User: The target is UPF0291 protein FD13_GL001499 from Levilactobacillus.

Target sequence: MDLMAETTMDTLLVRINELAHKAKGTGLTDDETAERADLRQQYLKLFRASFKSQIETMAVFDKDGNEVTPKKVQKLQRAKGLRDN

Starting minibinder: SEYIVYIKVKNGKLYVYDDKEKILKEEEEEYSERGRKFLKKYIEELKIVTKMSEDEALKFLAKLIRNYLAETLGEYKDEDKPIYLVLRVKEN

Predicted complex (target, then binder):
């Protein structure tokens, strides 16, 4: 059985922010410094995935105003109710 | 409430407008008021989490958009080629 620790971006951000505030105040221990680095890496992985999902809700156009949204993305948008055709 | 933002990615930079006409006129204005609002959460989170400046955060977001479209369309690898996006943003 694999342990899948799905840490939400909100949970990661709360802890990262706590460590950031402590760093500005009393400073971080070596363990806390390592923890922050690890949490930052985890957060960025989720951020990239979340932002990609946001991009997939967008219509894409060229400089002439023609829609060039990828057909794969259009299919996702229809499935989410974001597109009428 | 809900608002619309228009996004342009060109030369490794991200521009966000709230006016459709500005995105088509190739203006160098980087932000409108709604563009600042839309980007604020992403930029502030990246700055808290990483050592990125605001400029570095904007470049990071632009790269994510271009990389995704390059993989999907196969022709957006050239950073000089503009990408235009329209997003409907919900405000809670």
């Amino acid at each position: 059985m694999d342990l899948m620790a799905e840490t939400t971006m909100d949970t990661l951000l709360v802890r990262i922010n706590e460590l950031a505030h402590k760093a500005k105040g009393t400073g971080l221990t070596d363990d806390e410094t390592a923890e922050r680095a690890d949490l930052r890496q985890q957060y960025l992985k989720l951020f990239r995935a979340s932002f990609k999902s946001q991009i997939e809700t967008m219509a894409v156009f060229d400089k002439d105003g023609n829609e060039v949204t990828p057909k794969k993305v259009q299919k996702l948008q229809r499935a989410k109710g974001l597109r009428d055709n | 409430s809900e608002y619309i933002v228009y996004i342009k990615v060109k030369n490794g930079k991200l521009y966000v407008y709230d006016d459709k006409e500005k995105i088509l006129k190739e203006e160098e204005e980087e932000y409108s008021e709604r563009g600042r609002k839309f980007l604020k959460k992403y930029i502030e989170e990246l700055k808290i989490v990483t050592k990125m400046s605001e400029d570095e955060a904007l470049k990071f977001l632009a790269k994510l958009i271009r990389n995704y479209l390059a993989e999907t369309l196969g022709e957006y690898k050239d950073e000089d080629k503009p990408i235009y996006l329209v997003l409907r943003v919900k405000e809670n």

Every structure and binding outcome here comes from prediction rather than measurement. In the first step, what do the binder mutations p.Tyr76Gln and p.Tyr84His do?

Advisor: The design is predicted to bind about as well as the start, which remains the template for further mutations. Binder Tyr76 only grazes target Val68, so Gln76 has little to lose. His84 keeps target Lys63 but gives up tyrosine's packing on Phe61 and Asp62 and its backbone hydrogen bond with Phe61.

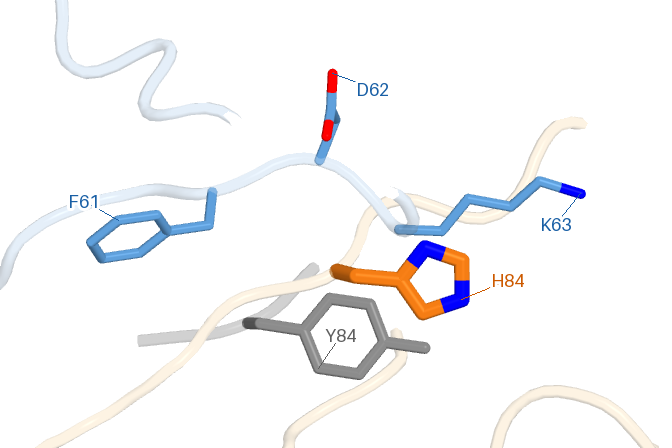
Binder p.Tyr84His, with the old side chain gray, the new one orange, and target Phe61, Asp62 and Lys63 blue. Each close-up shows one of several predicted models, with close polar atoms joined by dashes; a bond that most other predictions lack is treated as absent in the text.

User: What about p.Tyr84Ile alone?

Advisor: Predicted binding is much the same, so the template stays. Isoleucine keeps the backbone hydrogen bond with target Phe61 while losing the ring's packing, which suggests that this packing is dispensable.

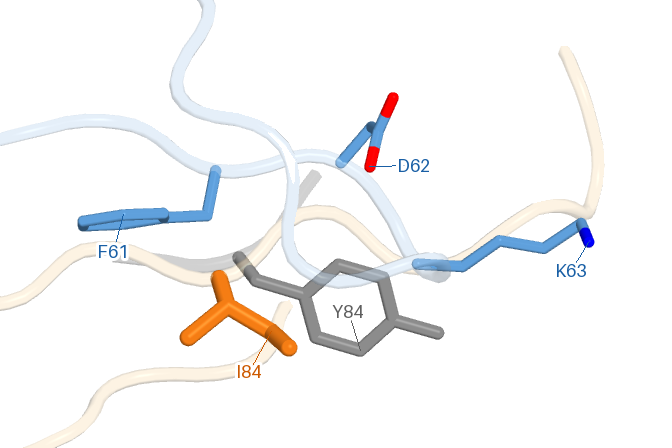
Binder p.Tyr84Ile beside target Phe61, Asp62 and Lys63.

User: How does p.Phe60Trp fare, in the third helix?

Advisor: It is predicted to bind similarly and is not kept. The larger ring lies against target Phe47 and Arg48 just as phenylalanine does, so the extra bulk seems tolerated without adding much.

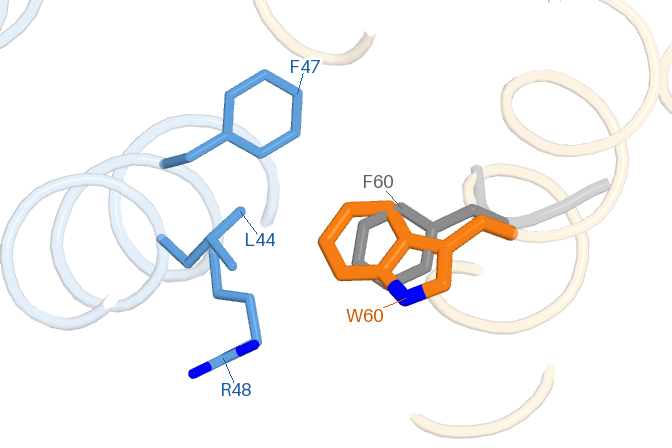
Binder p.Phe60Trp with target Leu44, Phe47 and Arg48.

User: And p.Leu85Phe, in the third strand?

Advisor: This mutant is predicted to bind worse, so the template keeps Leu85. Both side chains touch target Met58 and Val60, but binder Leu69 now loses Val60. The rigid ring may fit this hydrophobic patch less well and disturb neighboring packing.

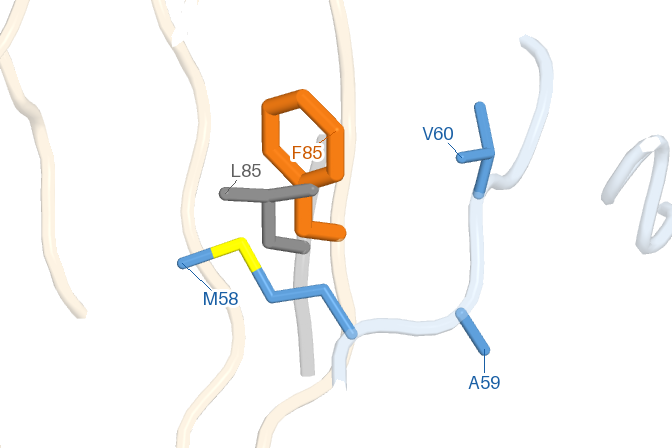
Binder p.Leu85Phe near target Met58, Ala59 and Val60.

User: What happens with p.Leu61Gln and p.Leu85Lys together?

Advisor: The pair is predicted to bind far worse and is dropped. In the template, Leu61 rests on target Phe47 and Phe51, and Leu85 on target Met58 and Val60. The mutant cannot be placed reliably, so its contacts are unknown. Polar side chains probably suit these greasy surfaces poorly, though the two effects cannot be separated.

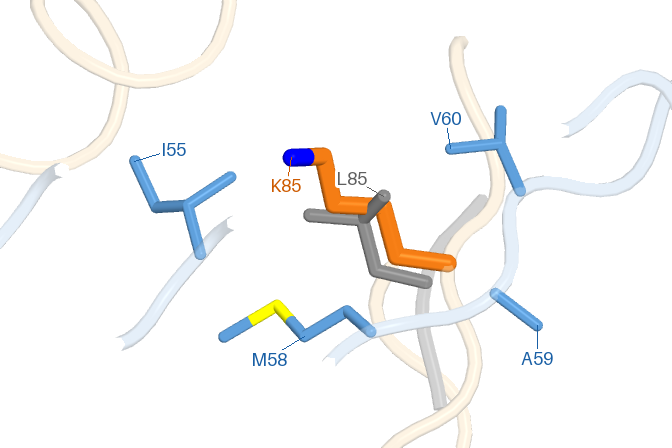
Binder p.Leu85Lys with target Ile55, Met58, Ala59 and Val60.

User: What comes of p.Glu45Arg with p.Val86Lys?

Advisor: This design is predicted to bind better and becomes the template. In the second helix, binder Glu45 touches target Leu13 and hydrogen-bonds to Tyr43, whereas Arg45 forms salt bridges with target Glu6 and Asp10. Binder Lys86 preserves valine's backbone hydrogen bond with target Ala59 and its packing on Phe61, which binder Tyr6 and Lys20 now also reach. Matching an acidic patch with positive charge is a plausible reason, but neither mutation is tried alone.

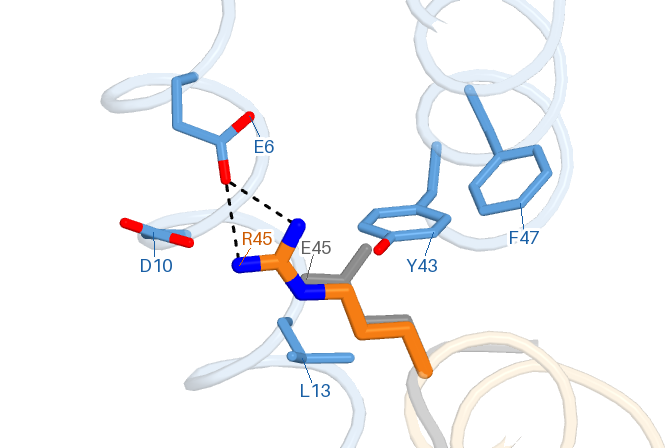
Binder p.Glu45Arg among target Glu6, Asp10, Leu13, Tyr43 and Phe47.

User: From there, what do p.Leu85Asp and p.Lys86Glu do?

Advisor: Predicted binding is worse, and the template stands. Neither acidic residue holds a stable contact, so their packing on target Met58, Val60 and Phe61 goes, along with the backbone bond to Ala59. The binder also shifts on the target. This strand may need a hydrophobic anchor to stay paired.

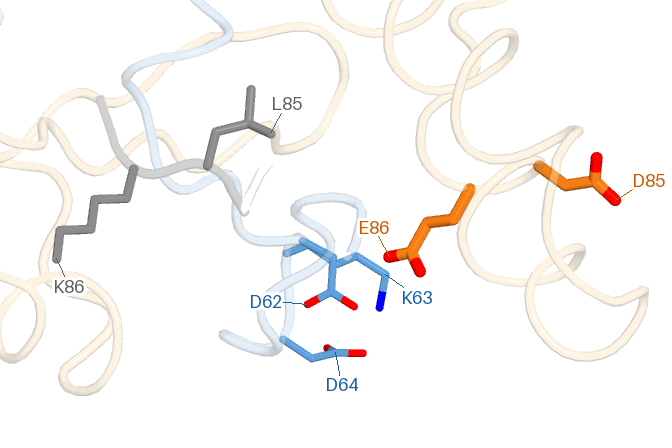
Binder p.Leu85Asp and p.Lys86Glu near target Asp62, Lys63 and Asp64, with the old binder overlaid on the new pose.

User: How about p.Ile7Val and p.Val49Ser?

Advisor: They leave predicted binding about level and are not adopted. The shorter Val7 no longer holds target Met58, although binder Tyr68 and Leu69 now touch it, perhaps compensating. Ser49 retains the backbone hydrogen bond to target Arg40 and packing on Tyr43, while losing Ile16 and Leu44.

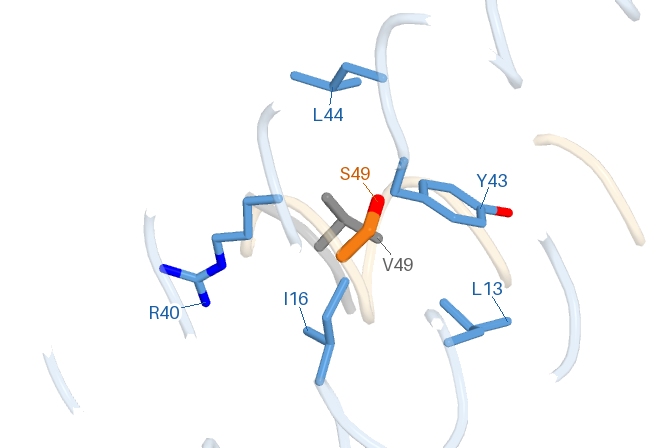
Binder p.Val49Ser with target Leu13, Ile16, Arg40, Tyr43 and Leu44.

User: The next step pairs p.Leu64Phe with p.Ile65Phe. What follows?

Advisor: The result is predicted to bind far worse, so both are discarded. Binder position 64 keeps target Arg48 and Phe51 but loses Phe47, while position 65 keeps target Phe51 and Ile55 and adds Met58. Elsewhere, binder Ile7 loses Met58, and binder Tyr42 loses its hydrogen bond to target Gln54. Adjacent rings may overcrowd a closely fitted surface.

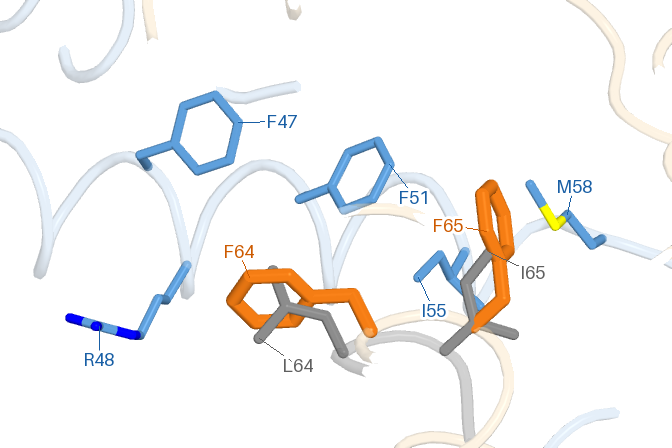
Binder p.Leu64Phe and p.Ile65Phe with target Phe47, Arg48, Phe51, Ile55 and Met58.

User: What does p.Leu24Asp do in the first helix?

Advisor: It is predicted to bind better, and Asp24 joins the template. Leucine touches target Phe61 and Lys63, whereas aspartate has no lasting target contact. Binder Leu69 regains target Val60, while binder Tyr6 and Lys20 leave Phe61. These contacts do not clearly explain the gain.

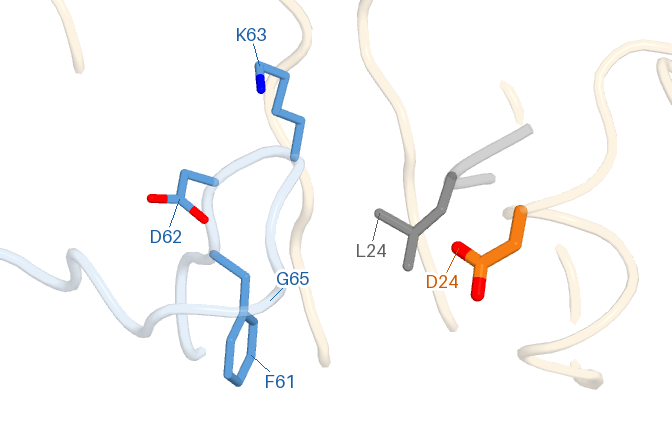
Binder p.Leu24Asp near target Phe61, Asp62, Lys63 and Gly65.

User: And p.Leu85Arg with p.Arg88Phe?

Advisor: That combination is predicted to bind worse and is set aside. Arg85 loses leucine's hold on target Met58 and Val60, the binder moves, and its Tyr84 loses the backbone bond with target Phe61. Binder Arg88 only brushes target Leu82, and Phe88 makes no stable contact. Charge at position 85 again looks unfavorable, though it is not isolated.

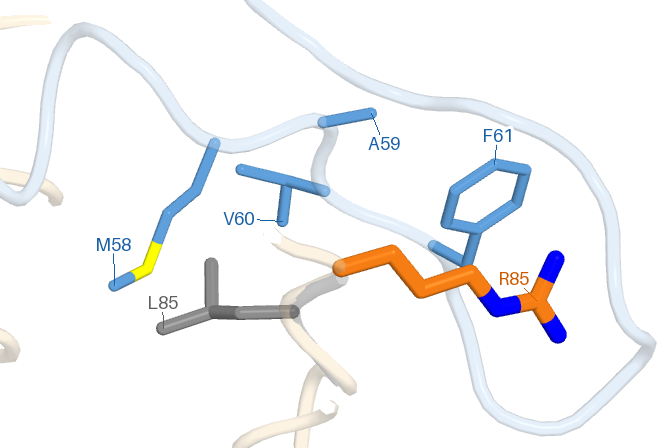
Binder p.Leu85Arg alongside target Met58, Ala59, Val60 and Phe61.

User: What about p.Leu46Ile and p.Tyr84Phe?

Advisor: No real change in binding is predicted, and the template is retained. Ile46 meets target Phe47 as leucine does. Phe84 reproduces tyrosine's backbone bond and its packing on target Phe61, Asp62 and Lys63, so the hydroxyl appears unnecessary.

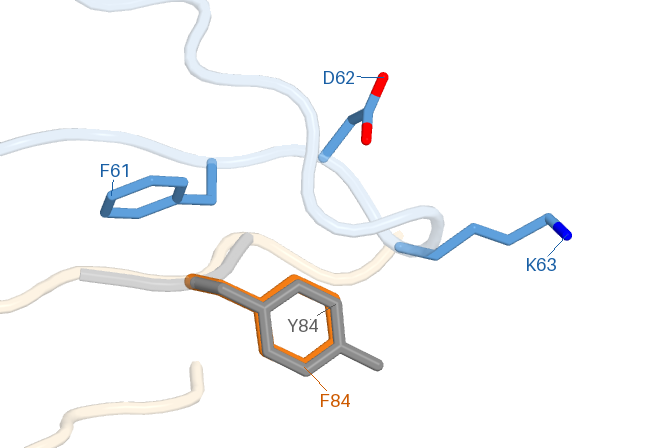
Binder p.Tyr84Phe beside target Phe61, Asp62 and Lys63.

User: How do p.Ile7Leu and p.Phe38Ala fare?

Advisor: With both, the design is predicted to bind better, making it the new template. Leu7 touches target Met58, as isoleucine does. Ala38 gives up the ring's contact with target Gln54, and binder Tyr42 now packs there. Removing bulk may let Tyr42 settle, but either mutation could be responsible.

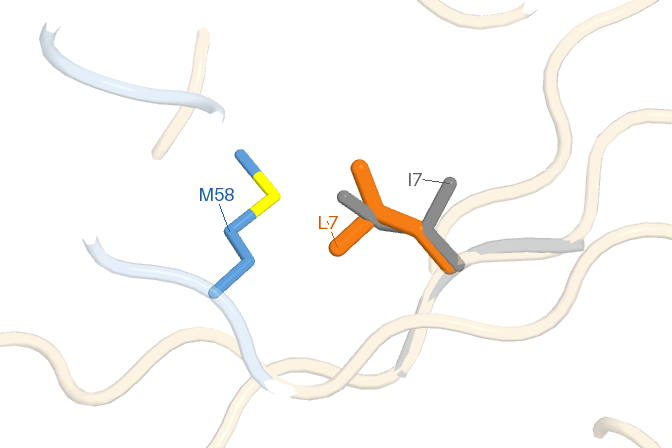
Binder p.Ile7Leu next to target Met58.

User: What is the effect of p.Tyr42Phe plus p.Tyr68Arg?

Advisor: Binding is predicted to be far worse, so both tyrosines stay. Phe42 still packs against target Phe47, Phe51 and Gln54, but has no hydroxyl to hydrogen-bond with Gln54. Arg68 keeps target Lys52 and Ile55, trades a hydrogen bond with Glu56 for a salt bridge, and loses Val73. The new charge pair apparently cannot make up for what the mutations remove.

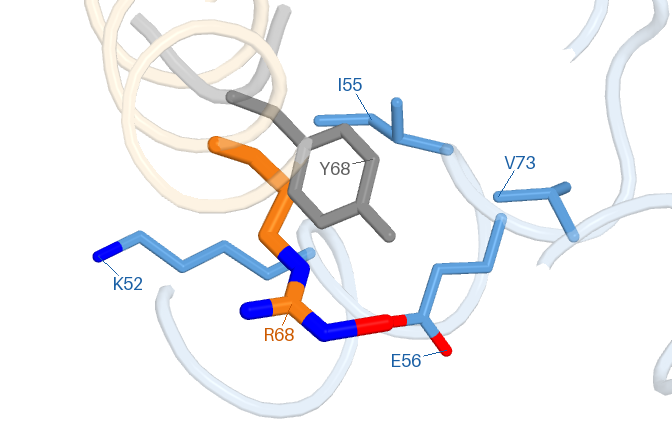
Binder p.Tyr68Arg with target Lys52, Ile55, Glu56 and Val73.

User: What does p.Leu61Trp do by itself?

Advisor: It is predicted to bind far worse and is rejected. Tryptophan still touches target Phe47 and Phe51, but binder Tyr42 loses both its packing on Phe51 and its hydrogen bond to target Gln54. The large ring probably displaces its neighbors, suggesting that size matters here as well as hydrophobicity.

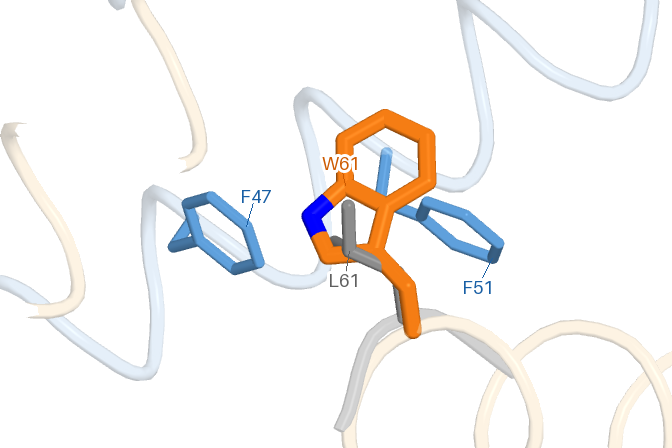
Binder p.Leu61Trp beside target Phe47 and Phe51.

User: And p.Leu7Tyr together with p.Leu61Lys?

Advisor: This pair is also predicted to bind far worse, leaving the template unchanged. Tyr7 keeps target Met58. Lys61 abandons target Phe47 and Phe51 to hydrogen-bond with Gln54, and binder Tyr42 loses its own bond there. This fits a need for leucine's size and nonpolar character at position 61, although Tyr7 may contribute.

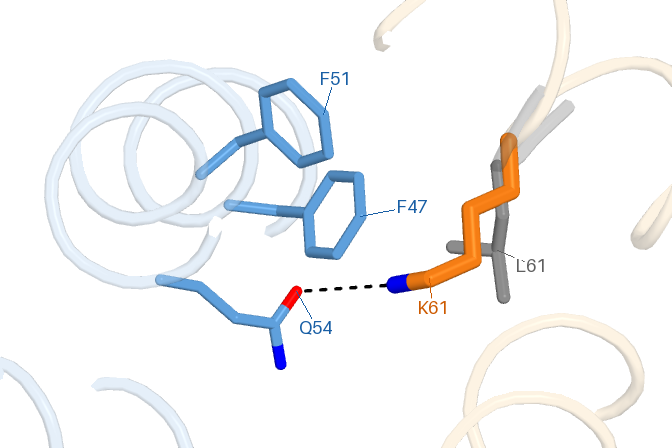
Binder p.Leu61Lys with target Phe47, Phe51 and Gln54.

User: What about p.Leu46Val with p.Tyr68Trp?

Advisor: The mutant is predicted to bind worse and is not carried forward. Val46 still meets target Phe47. Trp68 extends tyrosine's packing to target Val60 and Pro70 but lacks the hydrogen bond to Glu56. That loss, or looser packing around the smaller valine, may outweigh the wider coverage.

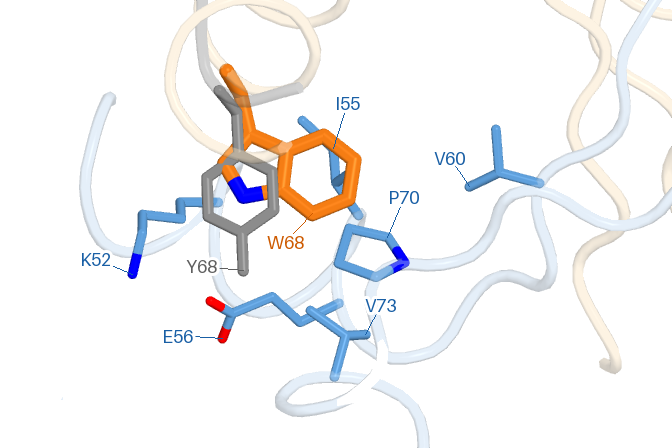
Binder p.Tyr68Trp among target Lys52, Ile55, Glu56, Val60, Pro70 and Val73.

User: How does the step with p.Tyr76His and p.Leu87Pro go?

Advisor: Far worse binding is predicted, and neither is kept. Binder Tyr76, in a loop, only skims target Asp62 and Val68, and histidine has no stable contact. Binder Leu87 packs against target Met58, whereas proline hardly reaches Thr57 or Met58. Proline restricts the backbone and lacks an amide hydrogen, so it may distort the strand, though its effect is not isolated.

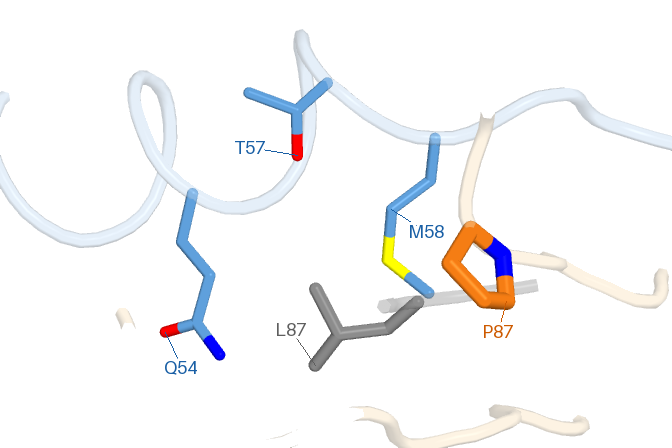
Binder p.Leu87Pro near target Gln54, Thr57 and Met58.

User: What does p.Leu73Met do?

Advisor: It is predicted to bind about equally well, so the template keeps leucine. Methionine preserves the contact with target Pro70 and adds Val68, with no apparent benefit.

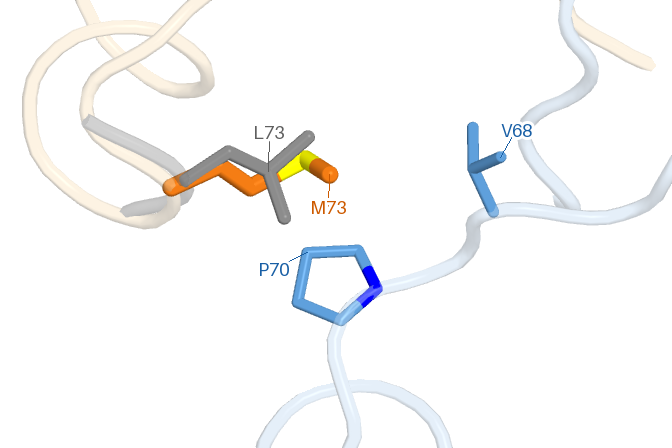
Binder p.Leu73Met beside target Val68 and Pro70.

User: Which design is best overall, and what does this target want from a binder?

Advisor: The best is the template carrying p.Ile7Leu, p.Leu24Asp, p.Phe38Ala, p.Glu45Arg and p.Val86Lys. It is predicted to bind far better than the start, with a confidently modelled interface.

Final sequence: SEYIVYLKVKNGKLYVYDDKEKIDKEEEEEYSERGRKALKKYIERLKIVTKMSEDEALKFLAKLIRNYLAETLGEYKDEDKPIYLKLRVKEN

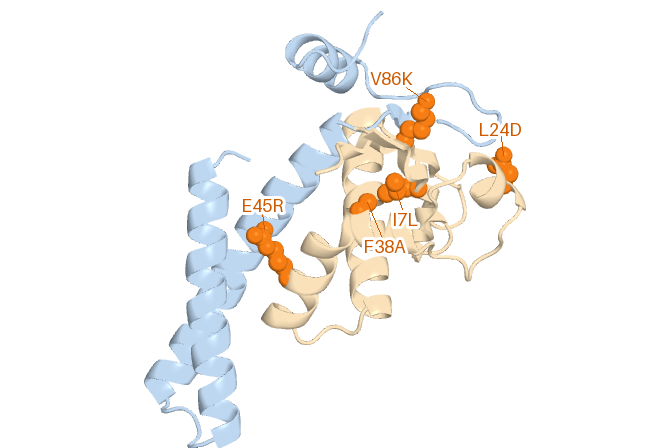
The final complex, with the target pale blue, the binder pale orange, and side chains that differ from the start as orange spheres.

The predictions favor medium-sized aliphatic side chains at the center: binder Leu61, Leu64 and Ile65 over target Phe47, Phe51 and Ile55, and binder Leu7, Leu85 and Leu87 around target Met58. They favor tyrosines at binder positions 42 and 68, which combine packing with hydrogen bonds to target Gln54 and Glu56. Binder Lys41 and Arg45 supply positive charge to the target's Glu6 and Asp10 patch, while the backbone at binder positions 84 and 86 pairs with target Phe61 and Ala59.

Within the binder, aspartate is preferred to leucine at position 24, and positions 60, 73 and 84 tolerate the replacements tried. The predictions argue against large rings at 61 or 85. On the less direct evidence of paired mutations, they also disfavor polar or charged residues at those sites, phenylalanines at both 64 and 65, replacing Tyr42 and Tyr68 together, and proline in the pairing strand.